# A nanobody against the ribosomal silencing factor RsfS

The nanobody in this study covered a surface of bacterial RsfS where β-strands meet a helix. The strands present a hydrophobic patch bordered by acidic side chains, and the helix adds aromatic rings. All structures and binding effects described here were inferred by computation, not observed.

Target sequence: MTKKKLITSRALATIIAQAALDIKAFDLNVIDVRKHIDFADFFVILSGRSDRQVQAICNNILDKCGKKAVSPLGVEGYNSGHWILMDFGDVIVHIFYEETRDFYALDKLWGGAPSIQLKVH

Starting nanobody: QVQLQESGGGLVQPGGSLRLSCAASGRTISDEFVSWFRQAPGKEREFVAVASGSGRYKFYADSVQGRFTVSRDDAKNTVYLQMNSLKPEDTAVYYCAIPARPDGSSYRLYWGQGTQVTVSS

A model of the two together, with the target as the first chain:
Amino acid sequence: MTKKKLITSRALATIIAQAALDIKAFDLNVIDVRKHIDFADFFVILSGRSDRQVQAICNNILDKCGKKAVSPLGVEGYNSGHWILMDFGDVIVHIFYEETRDFYALDKLWGGAPSIQLKVH
Amino acid sequence: QVQLQESGGGLVQPGGSLRLSCAASGRTISDEFVSWFRQAPGKEREFVAVASGSGRYKFYADSVQGRFTVSRDDAKNTVYLQMNSLKPEDTAVYYCAIPARPDGSSYRLYWGQGTQVTVSS
């Protein structure tokens, strides 16, 4: 019972970010959205260089989180690989095909929302 | 071949409301992120709102949060933008967009032709 997974939203975001970086995701930005969104604490925003890599990033996040008994509540956009949204409750993951990210510019939507640093390697 | 057609724009007083429609043909959009952008004269096109394929996840620019609502009617292959409490700064051409395939097409997003919204007393 002491190993039961009560993961903070920051710790979950870190696991997700590391899983993505392990397979060459890039342009990681983690945004504290608590003052702007009432259903989440953090957006984890990442890029892949192809629709296939975007899907692979999503799959690796699912695998690494699954090994810690954490599963998303929903995943959207997987089949196209342009923008995959993974809903982990307090953490929302956005995996973009590189150039699609610039059109939406989610990083800029909440200009007052700070980016935070995660402990990743 | 996909076609996006915006409608519902017009001239409205400050504080008024408009409902924009984005009707798609040639492709089913029920699994697509469908977004709204706007462009004021002399400004860059900016993100306004997006709905996920299921409609479960919706995101808004800070400037419209609480005033605009995006929705979908998948039976009509259509997305809506309800704009309330309109301000002169909302004056722009409004476009809807869906992701392009990363298959060498000339577009990152497929765009409609736009509909003009003018908020003026």
């Amino acid at each position: 019972m002491t190993k039961k997974k009560l993961i903070t939203s920051r710790a979950l975001a870190t696991i997700i970010a590391q899983a993505a970086l392990d397979i060459k995701a890039f342009d990681l930005n983690v945004i504290d959205v608590r003052k702007h969104i009432d259903f989440a604490d953090f957006f984890v925003i990442l890029s892949g260089r192809s629709d296939r890599q975007v899907q692979a990033i999503c799959n690796n996040i699912l695998d690494k989180c699954g090994k810690k008994a954490v599963s998303p509540l929903g995943v959207e956009g997987y089949n196209s690989g342009h923008w995959i949204l993974m809903d982990f409750g307090d953490v929302i993951v956005h995996i973009f095909y590189e150039e699609t990210r610039d059109f939406y510019a989610l990083d800029k939507l909440w200009g007052g929302a700070p980016s935070i640093q995660l402990k990743v390697h | 071949q996909v076609q996006l057609q915006e409608s519902g724009g017009g001239l409205v007083q400050p504080g008024g409301s408009l409902r924009l429609s984005c009707a798609a043909s040639g492709r089913t959009i029920s699994d697509e992120f469908v977004s709204w952008f706007r462009q004021a004269p002399g400004k860059e096109r900016e993100f306004v709102a997006v709905a996920s394929g299921s409609g479960r996840y919706k995101f808004y620019a800070d400037s419209v949060q609480g005033r605009f609502t995006v929705s979908r009617d998948d039976a009509k292959n259509t997305v809506y933008l309800q704009m309330n409490s309109l301000k002169p700064e909302d004056t722009a051409v409004y476009y809807c967009a869906i992701p392009a395939r990363p298959d060498g097409s000339s577009y990152r997003l497929y765009w409609g032709q736009g509909t003009q919204v003018t908020v003026s007393s």

Numbering is sequential along each chain and follows no antibody scheme. At the start, the binder's CDR1 and CDR2 lay across target E76, W83 and L85, while CDR3 and the framework met target F103 and Y104.

## 1. F33->P, G53->W, P99->N and R108->K

Together, these mutations were predicted to be a wash. In CDR1, P33 kept the phenylalanine's contact with target W83 but gave up E76 and L85, while W53 in CDR2 added packing against target E76, G77 and W83. In CDR3, position 99 moved from target H82 to F103, which position 108 released. Gains and losses may have cancelled, and the starting design remained the parent.

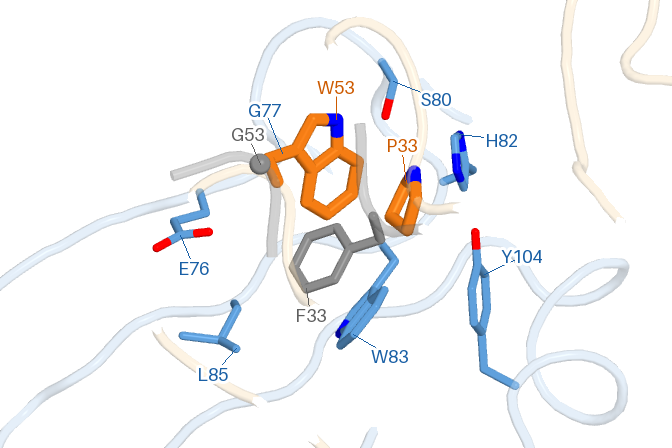
F33->P and G53->W near target E76 and W83, with old side chains gray, new ones orange and target residues blue. The close-ups each come from a single predicted structure, whose polar contacts are dashed; some don't hold up in repeat predictions, and the text doesn't count them.

## 2. F33->P, P99->N, R101->K and S106->P

With these mutations in place, predicted binding was stronger than the parent's. P33 rested against target W83 and Y104. N99 left target H82 to lie against F103 and hydrogen-bond to T100, a bond that proline's side chain cannot make. K101 and P106 in CDR3 made no lasting contact. Because P33 and N99 also occurred in the first mutant, no single change could be credited. All four were carried forward.

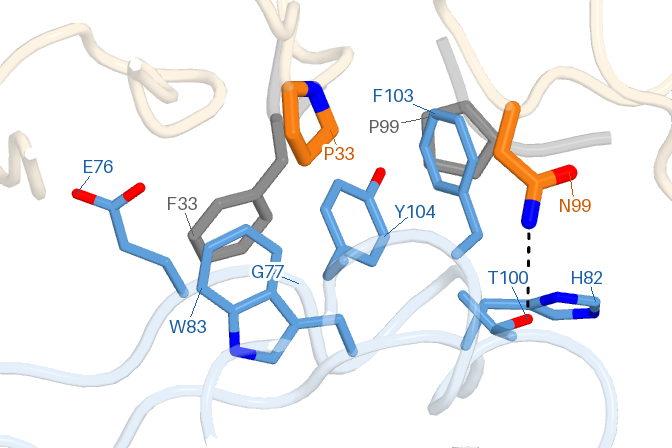
F33->P and P99->N near target W83, T100, F103 and Y104.

## 3. Y57->H

Y57->H appeared inconsequential for computed binding. Like tyrosine, histidine at this CDR2 position touched target L85 and hydrogen-bonded to D87, although it no longer reached E76. A smaller polar ring apparently sufficed. The parent kept Y57.

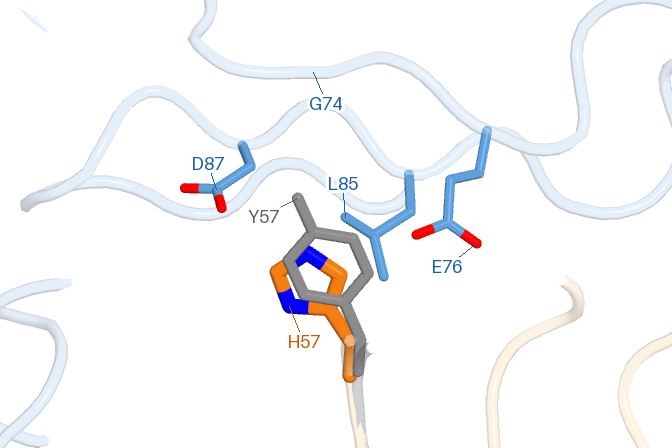
Y57->H near target E76, L85 and D87.

## 4. P33->L

The modelled outcome of P33->L was a greatly destabilized complex. Leucine still met target W83, but both it and binder V50 lost target Y104. Proline's compact ring may fit better beside these aromatics, or hold CDR1 in a suitable shape. P33 stayed.

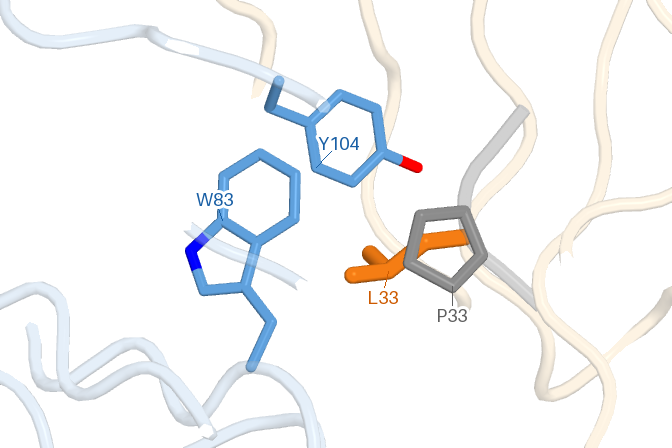
P33->L near target W83 and Y104.

## 5. Y57->K

Y57->K yielded a binder predicted to grip far less firmly than the parent. It could not be placed reliably, so its contacts were unknown. Although lysine might seem to suit acidic target E76 and D87, it lacks the ring that lay against L85, a plausible reason for the loss. Y57 was retained.

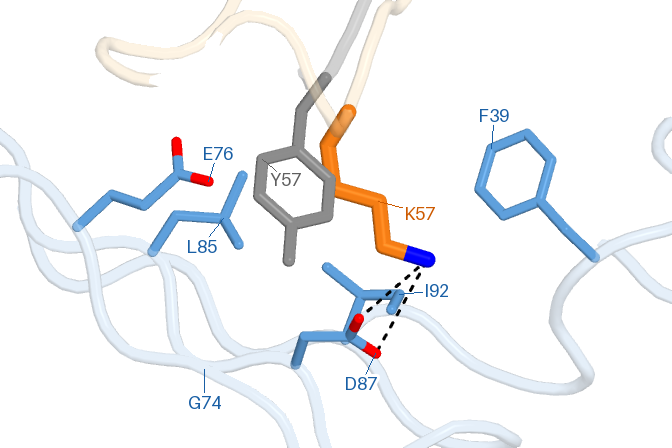
Y57->K near target E76, L85 and D87.

## 6. A97->L

A97->L was a predicted setback and was dropped. Alanine at the base of CDR3 had sat against target F103. Leucine only grazed that ring, and binder W111 lost its contact with it, suggesting too little room for a larger side chain.

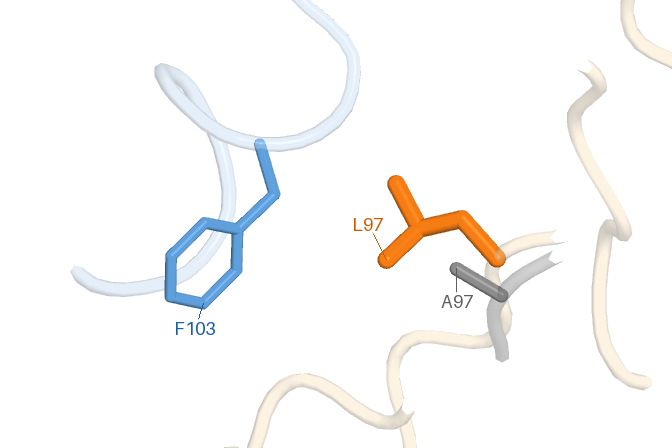
A97->L beside target F103.

## 7. L109->N

With L109->N in the binder's CDR3, computed binding was stronger. Asparagine lay against target F103, as leucine had, and the differences arose elsewhere. Binder P33 gained a backbone hydrogen bond to target Y104, binder S35 met the same tyrosine, and binder N99 settled against target T100, while binder F37, V50 and F59 lost some packing. The binder may have seated better against the helix. This mutant became the parent.

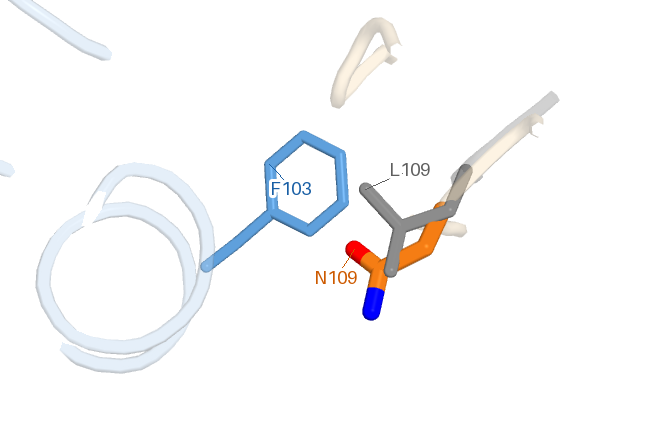
Binder L109->N beside target F103.

## 8. E32->I, P33->Y, R56->K and F59->L

This combination appeared detrimental to predicted binding and was set aside. I32 in CDR1 could not keep glutamate's hydrogen bond to target H82. L59 in CDR2 held target F43 but exchanged L85 and H94 for L106, L109 and W110. Y33 preserved proline's contacts, and position 56 stayed marginal. The changes at 32 and 59 were plausible causes, but neither was isolated.

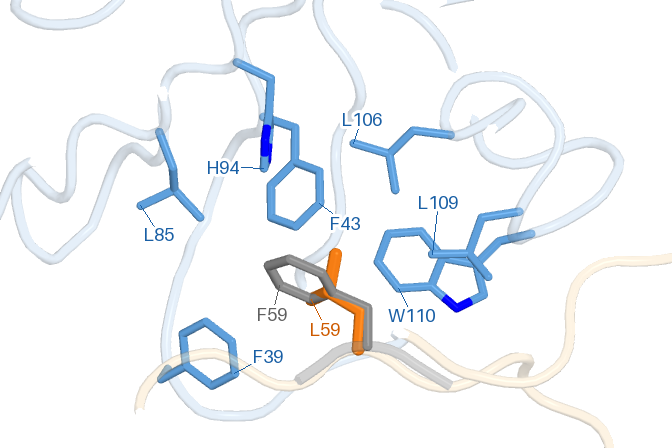
F59->L near target F43, L85, H94 and W110.

## 9. P33->L, S54->T, Y107->W and Y110->E

The computed outcome of these mutations was a much less stable complex, with a different pose. L33 again lost target Y104, T54 in CDR2 kept only the backbone hydrogen bond to target E76, and W107 in CDR3 lost target Y97. Position 110 stayed off the interface. P33->L, damaging alone, may explain much of the result. None was kept.

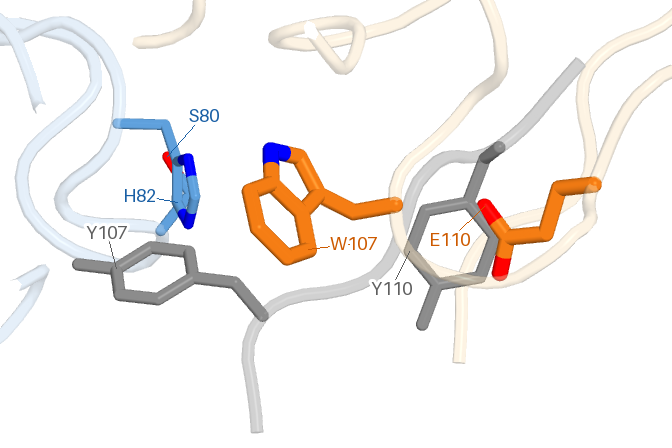
Y107->W and Y110->E with target S80 and H82, the parent superimposed on the new pose.

## 10. S54->A, Y57->W, K101->P and Y107->N

These mutations yielded a binder expected to hold the target far less firmly. In a shifted pose, A54 lacked the hydroxyl that had bonded to target E76. W57 lost the hydrogen bond to target D87 and lay among F39, W83, L85 and H94. N107 abandoned target H82 and Y97, while position 101 remained peripheral. The new aromatic packing apparently could not repay these losses, and the parent stood.

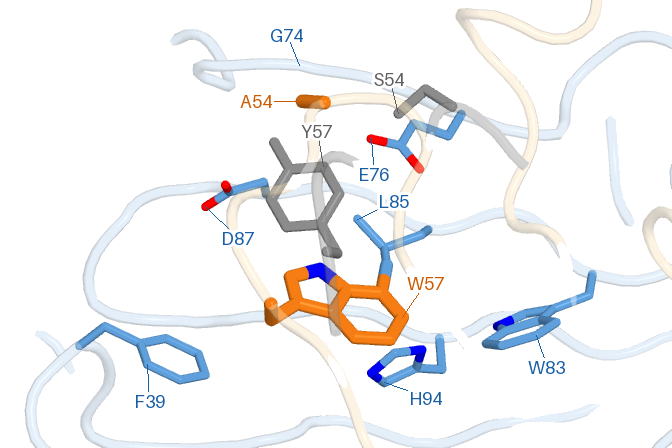
Y57->W and S54->A near target E76, W83, L85 and D87.

## 11. E32->D

E32->D was likely a wash for predicted binding. The shorter aspartate lost the hydrogen bond to target H82, suggesting that this bond contributed little and that its loss did not explain mutant 8. E32 remained.

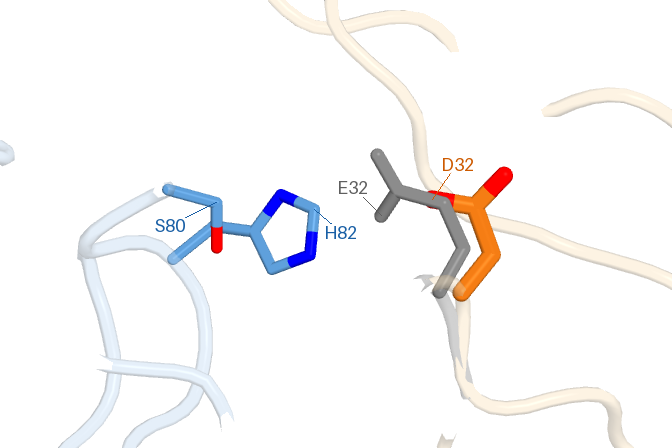
E32->D near target S80 and H82.

## 12. F59->P, A97->S, Y107->E and N109->D

With these mutations in place, modelled binding was far weaker, and the pose shifted. P59 left target F43, L85 and H94 for target L109 and W110. Binder S97 and D109 lost target F103, and E107 lost target H82 and Y97. Carboxylates are probably poor partners for this aromatic surface, though the individual effects could not be separated. The set was discarded.

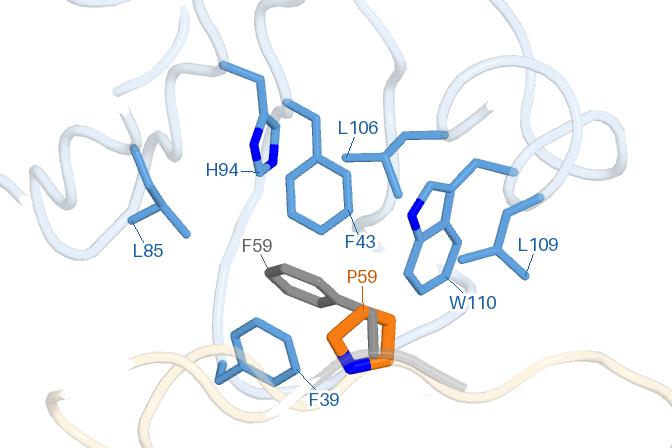
F59->P near target F43, L85, H94, L109 and W110.

## 13. V50->I, S54->R, F59->S and I98->M

These mutations appeared severely detrimental to computed binding and were not kept. No dependable pose emerged to explain why. In the parent, V50, S54 and F59 engaged the target's strands, whereas I98 in CDR3 only brushed its helix, so disruption of CDR2 was the likelier cause.

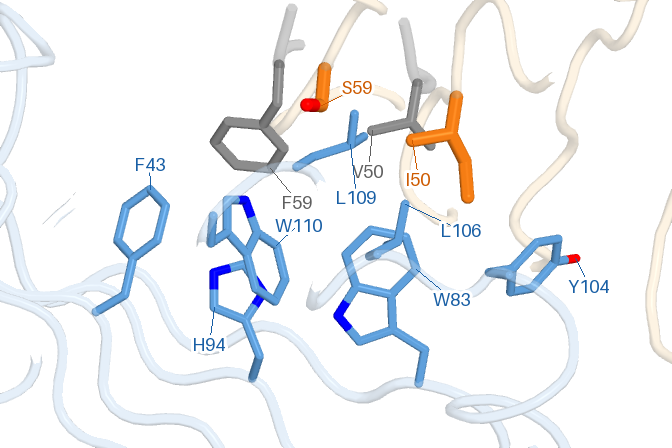
F59->S and V50->I near target F43, W83 and H94.

## 14. N99->F

The predicted outcome of N99->F was a less stable complex. Phenylalanine touched target E99, T100, F103 and Y104, but the hydrogen bonds to T100 and Y104 disappeared. Added bulk seemed a poor exchange for polar contacts with the helix, and N99 stayed.

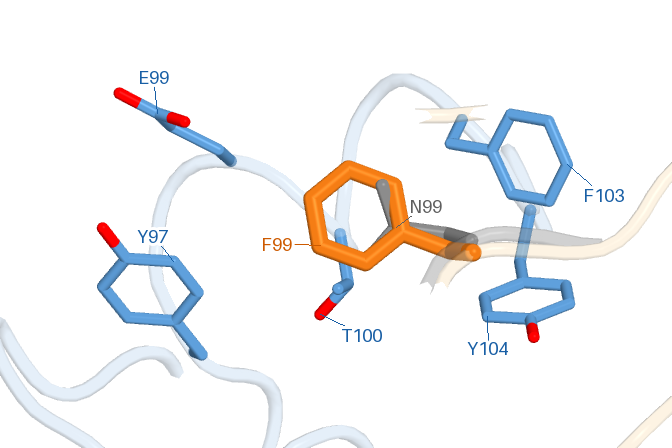
N99->F near target E99, T100, F103 and Y104.

## 15. Y107->L

Y107->L yielded a binder predicted to grip more firmly than the parent. Leucine touched target H82 and Y97, just as tyrosine had, so the contacts did not explain the gain. A smaller hydrophobic side chain may simply fit there more easily. L107 was carried forward.

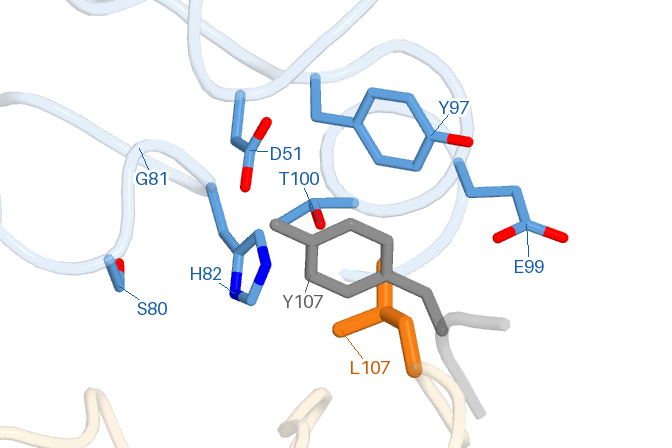
Y107->L near target H82 and Y97.

## 16. S54->F

S54->F was predicted to be a major setback. Serine had made both backbone and side-chain hydrogen bonds to target E76, whereas phenylalanine merely leaned on it. Replacing a carboxylate's polar partner with a nonpolar ring was probably costly. S54 was retained.

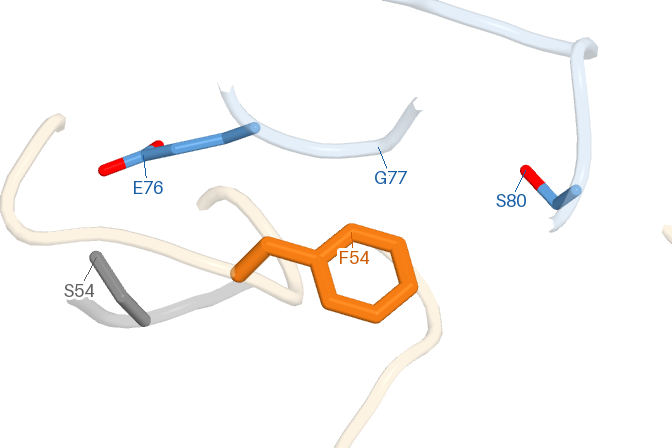
S54->F near target E76, G77 and S80.

## 17. V50->P

With V50->P in place, predicted binding was far weaker, and the binder's placement was uncertain. Valine had rested against target W83. Proline lacks a backbone NH and may have distorted the strand at the start of CDR2. V50 stayed.

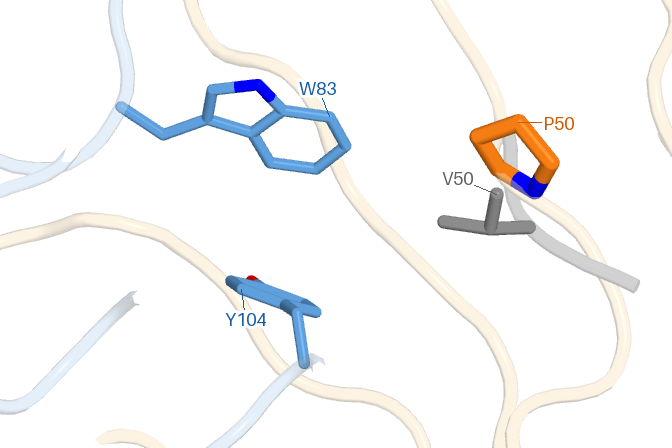
V50->P near target W83 and Y104.

## What RsfS wants from a binder

The best design was mutant 15, which carried F33->P, P99->N, R101->K, S106->P, Y107->L and L109->N. It was predicted to bind far better than the starting nanobody, with a confidently modelled interface.

Final sequence: QVQLQESGGGLVQPGGSLRLSCAASGRTISDEPVSWFRQAPGKEREFVAVASGSGRYKFYADSVQGRFTVSRDDAKNTVYLQMNSLKPEDTAVYYCAINAKPDGSPLRNYWGQGTQVTVSS

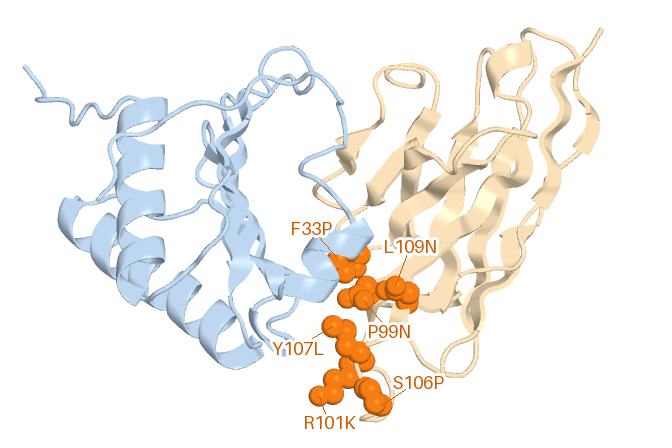
The final complex, with the target pale blue, the binder pale orange and side chains that differ from the start as orange spheres.

Over the target's strands, the predictions favored hydrogen-bond donors for the acids and hydrophobic cover beside them. Binder S52 and S54 offered small hydroxyls to target E76, while tyrosine or histidine at 57 spanned target L85 and D87. Binder V50 covered target W83, and F59 set a ring against target F43, L85 and H94.

Toward the helix, the predictions favored compact side chains: proline at 33 against target W83 and Y104, asparagine at 99 bonding to target T100, and alanine at 97 and asparagine at 109 joining binder W111 around target F103. Leucine at 107 suited target H82 and Y97.

The predictions disfavored leucine at binder positions 33 and 97, phenylalanine in place of the hydrogen-bonding residues at 54 and 99, lysine at 57 and proline at 50. Replacing F59 or putting acids at 107 and 109 also looked unfavorable, though only combined mutants tested those changes.